Student: The target is a DUF465 domain-containing protein from Pseudoalteromonas: MCKKTCNLIKELPEFRLKIAELELTDKEFAKLLADYCALEQQITAMEQNTVADFELHIKDLKTRCITIKDRLYIRLKHAP

The starting antibody Fv, with heavy (HC) and light (LC) chains each numbered sequentially, is: VH: QVQLQESGPGLVKPSQTLSLTCSFSGFSLTGKVMAVGWIRQPSGKGLEWLAYINAKDEKSYNPSLKSRLTISKDTSKNQVSLKITSVTAADTAVYFCARMLLNTIYYWGQGTLVTVSS VL: DIQMTQSTSSLSASVGDRVTITCRASQRITFQLAWYQQKPGKAVKLLIYYASSLESGVPSRFSGSGSGTDYTLTISSLQQEDFATYFCQQTYDPPLTFGQGTKLEIK

In silico complex, binder last:
């Protein structure tokens, strides 16, 4: 059981069960989800710790996070 | 403008304690995820991480060297120090100070050579 | 401990060449990897953070890619100033470990 709850379930609650299913059954989805969760944790840590001169780095990571989330969403939307 | 500058003895005799100081400017050491640390490189060799310290005085040491390493900070002077006890020729290297965020090194000092010789 | 392997210790290339440098981790590191450039007499410089993000001020001819255990640094059109030694570093878990380095030399 994964102890690290990532923000994706909070943002897409209607896909909660499908996220759990694809994590077990779709290896590409599982890799993207792990990357998304790791990236979200890094962004959260930076924001909560007031790292002001890294604002552009945080923005870059947020942009990457949106891109990964869009790929995850596409897989969720097209899953049977 | 972030700068880190290492200062050290240049030459140290075997069995003595090597002391290094990193003086930095352009930032203050704050929070849990920013750290200042030390990396070394023997001549013509790879890079070896030694230790880092954050503003909350949380420390991490390379376990292969941990018994000989002590890292400390003086936030009022913007300084981080490293001591390595019982040095041998194997400790001859260029020593780098580094500003780190979540284990990534964003800024390196120029490095200072320390030679351990009789 | 996570071991980082750069299997190529030196690489010869000409200005204008496309160069790829590889790095392998002994376990999955979820893109938590950085690339550094080292030139004699110069401070070490961060090129790529989090496997594929370009650090500010680094020319766009540099790029990073990879996932899981296998990562690459690519220079799309090699310039005179790019002859240096390149190191990967995993940022996943202490002890922080580096690849052995790949020295890029003029052919």
């Amino acid at each position: 059981m994964c102890k690290k709850t990532c923000n994706l379930i909070k943002e897409l609650p209607e896909f909660r069960l499908k996220i759990a299913e694809l994590e077990l059954t779709d290896k590409e989805f599982a890799k993207l989800l792990a990357d998304y969760c790791a990236l979200e944790q890094q962004i959260t840590a930076m924001e909560q710790n007031t790292v002001a001169d890294f604002e552009l780095h945080i923005k870059d990571l947020k942009t990457r996070c949106i891109t990964i989330k869009d790929r995850l969403y596409i897989r969720l939307k097209h899953a049977p | 403008q972030v700068q880190l500058q290492e200062s050290g003895p240049g030459l140290v005799k075997p069995s003595q304690t090597l002391s290094l100081t990193c003086s930095f400017s352009g930032f203050s050491l704050t929070g849990k995820v920013m750290a200042v640390g030390w990396i070394r490189q023997p001549s013509g060799k790879g890079l070896e991480w030694l230790a880092y310290i954050n503003a909350k005085d949380e420390k991490s040491y390379n376990p292969s060297l941990k018994s000989r390493l002590t890292i400390s900070k003086d936030t009022s002077k913007n300084q981080v120090s490293l001591k390595i006890t019982s040095v041998t020729a194997a400790d001859t290297a260029v020593y780098f100070c580094a500003r780190m965020l979540l284990n990534t090194i964003y800024y390196w000092g120029q490095g200072t050579l320390v030679t351990v010789s009789s | 401990d996570i071991q980082m392997t750069q299997s190529t210790s030196s690489l010869s290339a000409s200005v204008g060449d496309r160069v790829t440098i590889t790095c392998r981790a002994s376990q999955r590191i979820t893109f938590q990897l950085a690339w550094y450039q080292q030139k004699p007499g110069k401070a070490v410089k961060l090129l790529i953070y989090y496997a594929s993000s370009l650090e500010s001020g680094v020319p766009s001819r540099f790029s990073g890619s990879g996932s899981g255990t296998d990562y690459t640094l690519t220079i799309s059109s090699l310039q005179q100033e790019d002859f240096a030694t390149y190191f990967c570093q995993q940022t996943y878990d202490p002890p922080l470990t580096f690849g052995q380095g790949t020295k890029l030399e003029i052919k």

Tutor: Every complex here is modeled, so structures and outcomes are predictions rather than measurements.

Student: What happens with LC Ser53 to Tyr? This CDR-L2 serine hydrogen-bonds to target Asp60 and Arg64.

Tutor: The mutation is predicted to be very harmful. No reliable binding pose emerges. Possibly a bulky ring cannot fit where the small hydroxyl links two charged residues. The starting design remains the incumbent, the best so far, on which the next mutation is made.

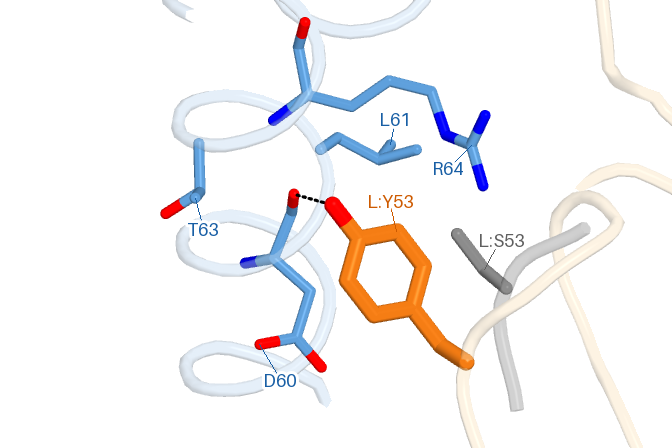
LC Ser53 to Tyr, with the old side chain gray, the new one orange, and target Asp60, Leu61, Thr63 and Arg64 blue. These views use one predicted model apiece and draw its polar contacts as dashes; the discussion ignores those that don't recur across predictions.

Student: And LC Tyr50 to His? The tyrosine rests against target Gln42, Met46 and Leu61, hydrogen-bonds to Gln42, and has a backbone hydrogen bond with Arg64.

Tutor: That is predicted to be severely harmful, leaving the binder's placement uncertain. Histidine, smaller and more polar, may cover this largely hydrophobic patch poorly.

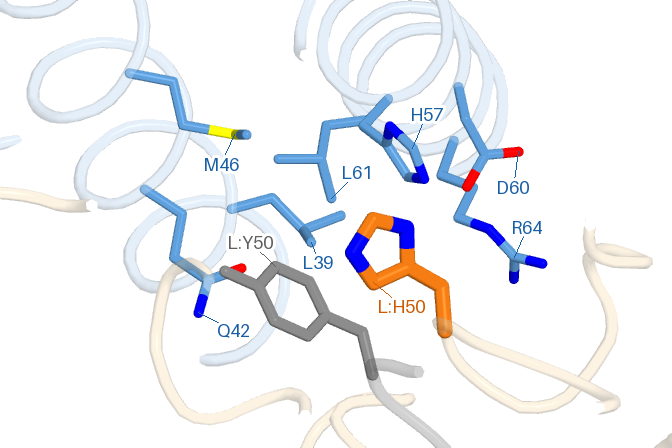
LC Tyr50 to His, with target Gln42, Met46, Leu61 and Arg64.

Student: What about LC Tyr50 to Phe, on that same patch?

Tutor: It is predicted to be harmless but no better, so tyrosine stays. Phenylalanine contacts target Ala38, Leu39, Gln42 and Leu61 and keeps the backbone bond, while LC Phe31 loses target Ala38 and Leu39. The hydrophobic ring seems to matter more than its hydroxyl.

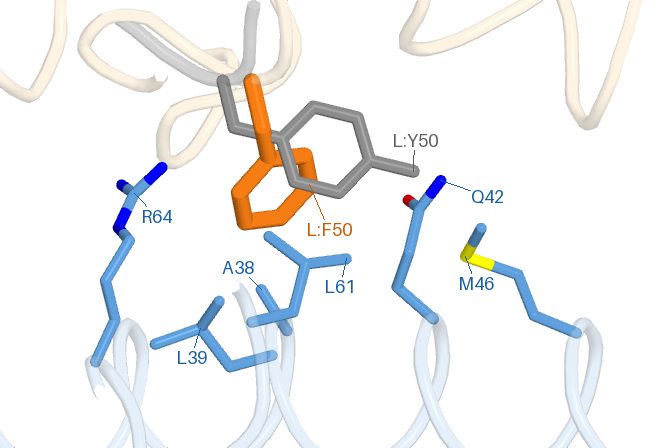
LC Tyr50 to Phe, with target Ala38, Leu39, Gln42 and Leu61.

Student: LC Ser52 hydrogen-bonds to target Arg64. How does LC Ser52 to Gln fare?

Tutor: This mutation is predicted to be helpful, and the design becomes the incumbent. Glutamine lies against target Arg64, so its greater length probably lets it cover more of the arginine.

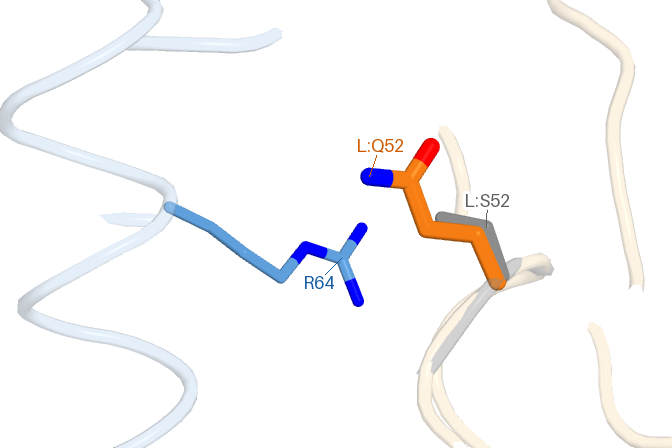
LC Ser52 to Gln, beside target Arg64.

Student: In CDR-H3, what about HC Leu101 to Phe? The leucine sits against target Met46 and Phe54.

Tutor: The prediction is that it is very harmful. The complex has no dependable arrangement, so contacts cannot explain why. Being hydrophobic is apparently not enough here.

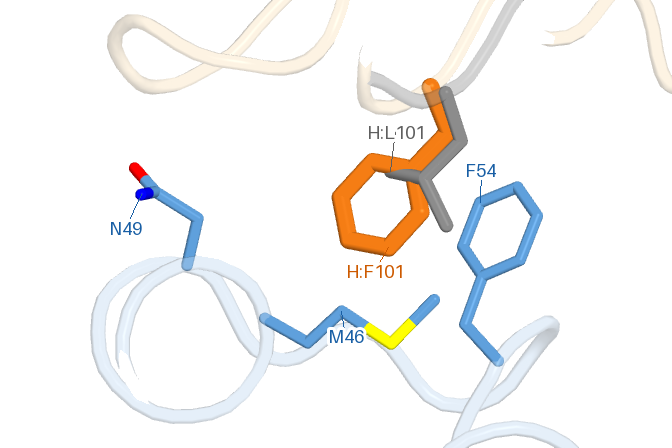
HC Leu101 to Phe, with target Met46, Asn49 and Phe54.

Student: And LC Tyr49 to Pro? This framework tyrosine touches target His57 and Leu61 and hydrogen-bonds to Asp60.

Tutor: Proline is predicted to be highly harmful, with no convincing docked structure. It removes both ring and hydroxyl, and may also distort the backbone leading into CDR-L2.

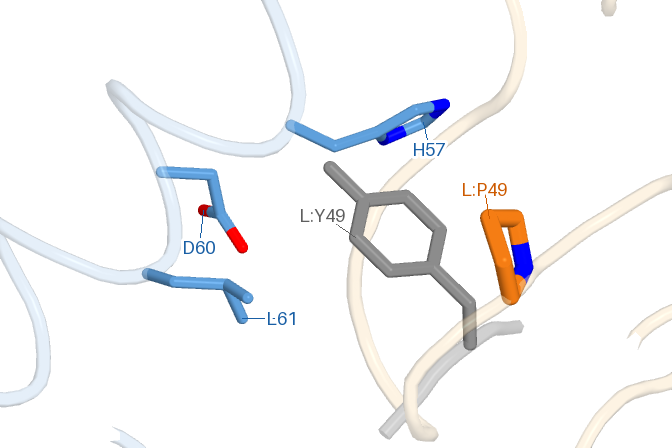
LC Tyr49 to Pro, with target His57, Asp60 and Leu61.

Student: HC Phe27, in CDR-H1, only grazes target Asp53. What does HC Phe27 to Lys do?

Tutor: It is predicted to be very harmful. Lysine finds no lasting partner. HC Arg99 loses its salt bridge to target Asp53 and its contact with Phe54, and HC Val33 leaves target Ala45. New contacts form between HC Met34 and target Phe54, and between HC Leu101 and target Thr50. The phenylalanine may hold the neighboring loops in position.

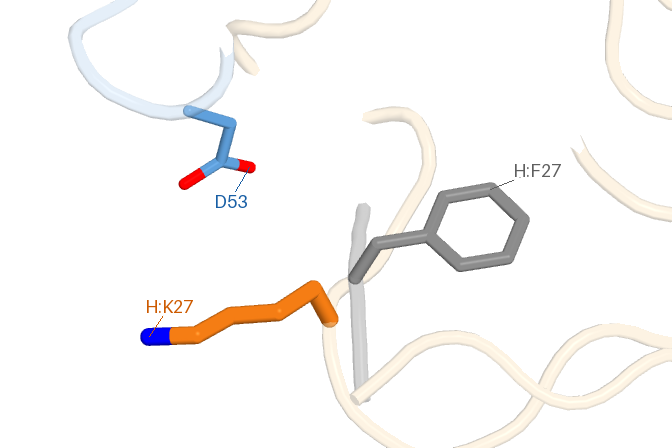
HC Phe27 to Lys, with target Asp53.

Student: How about LC Arg28 to Tyr? This CDR-L1 arginine lies against target Lys31.

Tutor: Tyrosine is predicted to be helpful, and joins LC Gln52 in the incumbent. It also rests on target Lys31, plausibly preserving the contact while removing repulsion between two positive charges.

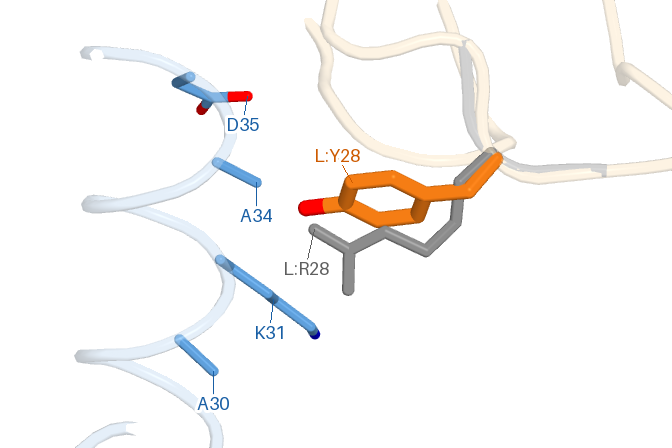
LC Arg28 to Tyr, with target Lys31, Ala34 and Asp35.

Student: In this incumbent, HC Phe27 has no consistent target contact. What about HC Phe27 to Asn?

Tutor: Asparagine is predicted to be severely harmful, and no trustworthy pose results. Both polar replacements point to a structural role for the ring, though that is an inference.

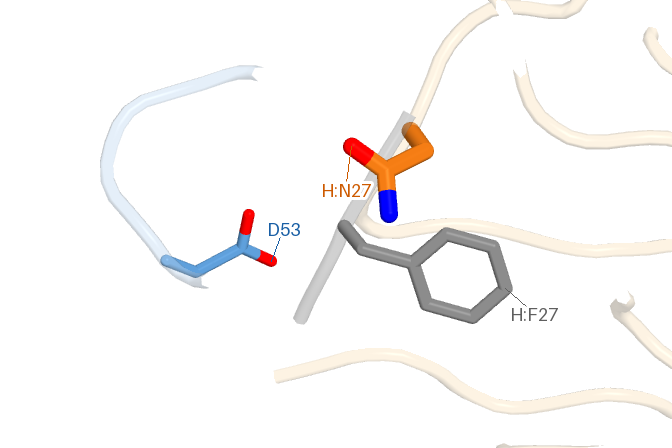
HC Phe27 to Asn, with target Asp53.

Student: And HC Val33 to Lys, where valine touches target Ala45 and Asn49?

Tutor: The predicted effect is neutral, so the incumbent stands. Lysine keeps only target Asn49, while HC Leu101 loses target Val51 and LC Tyr28 loses target Lys31. These contacts appear to have some leeway.

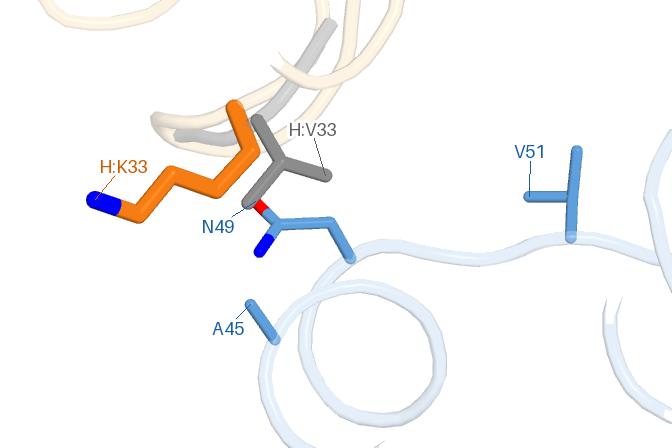
HC Val33 to Lys, with target Ala45, Asn49 and Val51.

Student: LC Gln52 leans on target Arg64. What comes of LC Gln52 to Asp?

Tutor: It is predicted to be very harmful. Aspartate forms a salt bridge with target Arg64, but LC Tyr49 loses target Leu61. The contacts do not clearly explain so large a drop. Perhaps stripping water from the carboxylate costs more than the pairing returns.

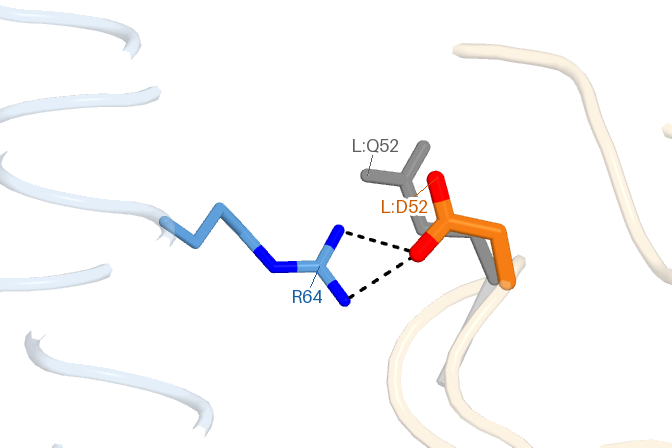
LC Gln52 to Asp, beside target Arg64.

Student: What about HC Gly31 to Met? This CDR-H1 glycine just brushes target Asn49.

Tutor: Methionine is predicted to be strongly harmful. It does settle against target Asn49 and Val51, so the cause may lie within the loop, which could need glycine's backbone freedom.

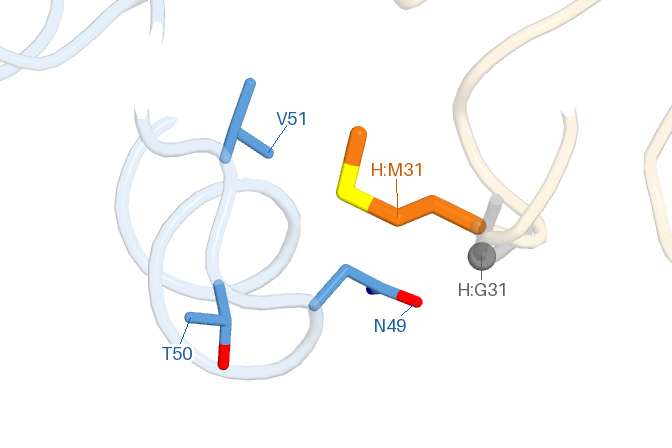
HC Gly31 to Met, with target Asn49, Thr50 and Val51.

Student: HC Leu101 now touches target Met46, Val51 and Phe54. How does HC Leu101 to Ser fare?

Tutor: This mutation is predicted to be very harmful, with the binding geometry unresolved. A small polar serine probably leaves that hydrophobic patch unfilled.

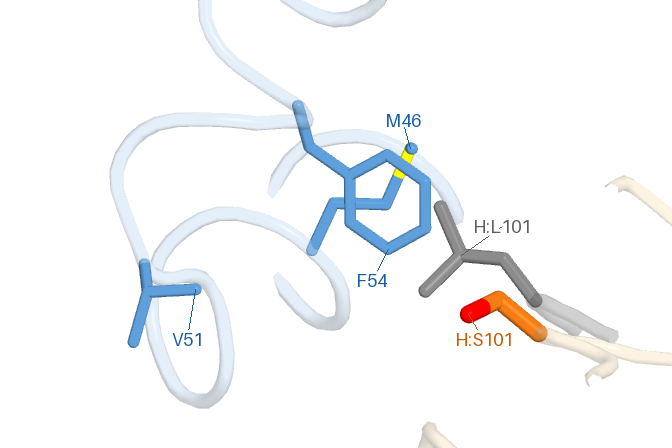
HC Leu101 to Ser, with target Met46, Val51 and Phe54.

Student: And LC Thr30 to Ser? This CDR-L1 threonine contacts target Ala38.

Tutor: Serine is predicted to be helpful and enters the incumbent. It hydrogen-bonds to target Asp35. LC Gln32 takes over hydrogen bonding to target Gln42 from LC Tyr50, which leaves target Met46 and gains packing against Leu39 and Arg64. Dropping a methyl group may let both loops settle differently.

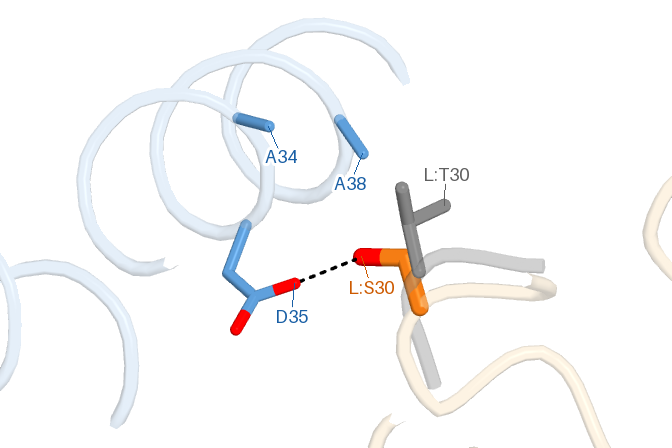
LC Thr30 to Ser, with target Ala34, Asp35 and Ala38.

Student: What about HC Leu101 to Trp, where leucine meets target Met46, Val51 and Phe54?

Tutor: It is predicted to be harmless, without a gain, so leucine stays. Tryptophan touches target Met46, Phe54, His57 and Ile58, while HC Met34 picks up target Val51 and HC Arg99 adds packing against target Asp53. Size alone therefore cannot explain the phenylalanine result. Tryptophan may compensate by reaching further.

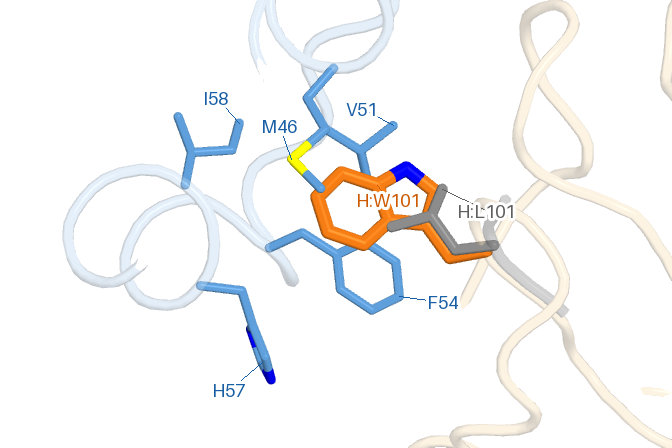
HC Leu101 to Trp, with target Met46, Val51, Phe54, His57 and Ile58.

Student: Which design is best overall?

Tutor: The one combining LC Ser52 to Gln, LC Arg28 to Tyr and LC Thr30 to Ser. It is predicted to be far better than the start, with a confidently modeled interface in which LC Tyr28 hydrogen-bonds to target Asp35, and LC Gln52 to target Arg64.

Its sequence is: VH: QVQLQESGPGLVKPSQTLSLTCSFSGFSLTGKVMAVGWIRQPSGKGLEWLAYINAKDEKSYNPSLKSRLTISKDTSKNQVSLKITSVTAADTAVYFCARMLLNTIYYWGQGTLVTVSS VL: DIQMTQSTSSLSASVGDRVTITCRASQYISFQLAWYQQKPGKAVKLLIYYAQSLESGVPSRFSGSGSGTDYTLTISSLQQEDFATYFCQQTYDPPLTFGQGTKLEIK

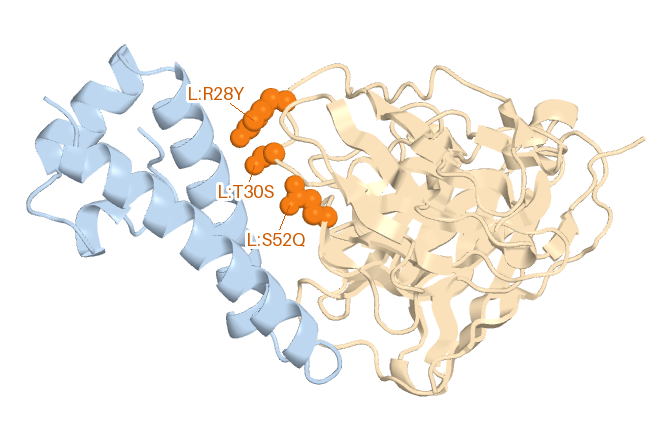
The final complex, with the target pale blue, the binder pale orange and the mutated side chains as orange spheres.

Student: So what does this target want from a binder?

Tutor: The predictions favor a hydrophobic center with polar partners around it. HC Leu101, HC Leu102 and HC Tyr106 cover the surface around target Met46 and Phe54, and HC Arg99 pairs with target Asp53. HC position 101 accepts leucine or tryptophan. LC Tyr49 and a tyrosine or phenylalanine at LC position 50 cover target Leu61.

Around target Asp60 and Arg64, they favor neutral polar residues: small serine at LC position 53 and longer glutamine at 52. Near target Lys31 and Asp35, they favor the uncharged hydrogen-bond donors LC Tyr28 and LC Ser30.

They disfavor tyrosine at LC position 53, aspartate at 52, histidine at 50 and proline at 49, along with phenylalanine or serine at HC position 101. They also favor keeping HC Phe27 and HC Gly31, which hardly touch the target but may shape the binding loops. An added contact or salt bridge does not by itself improve predicted binding.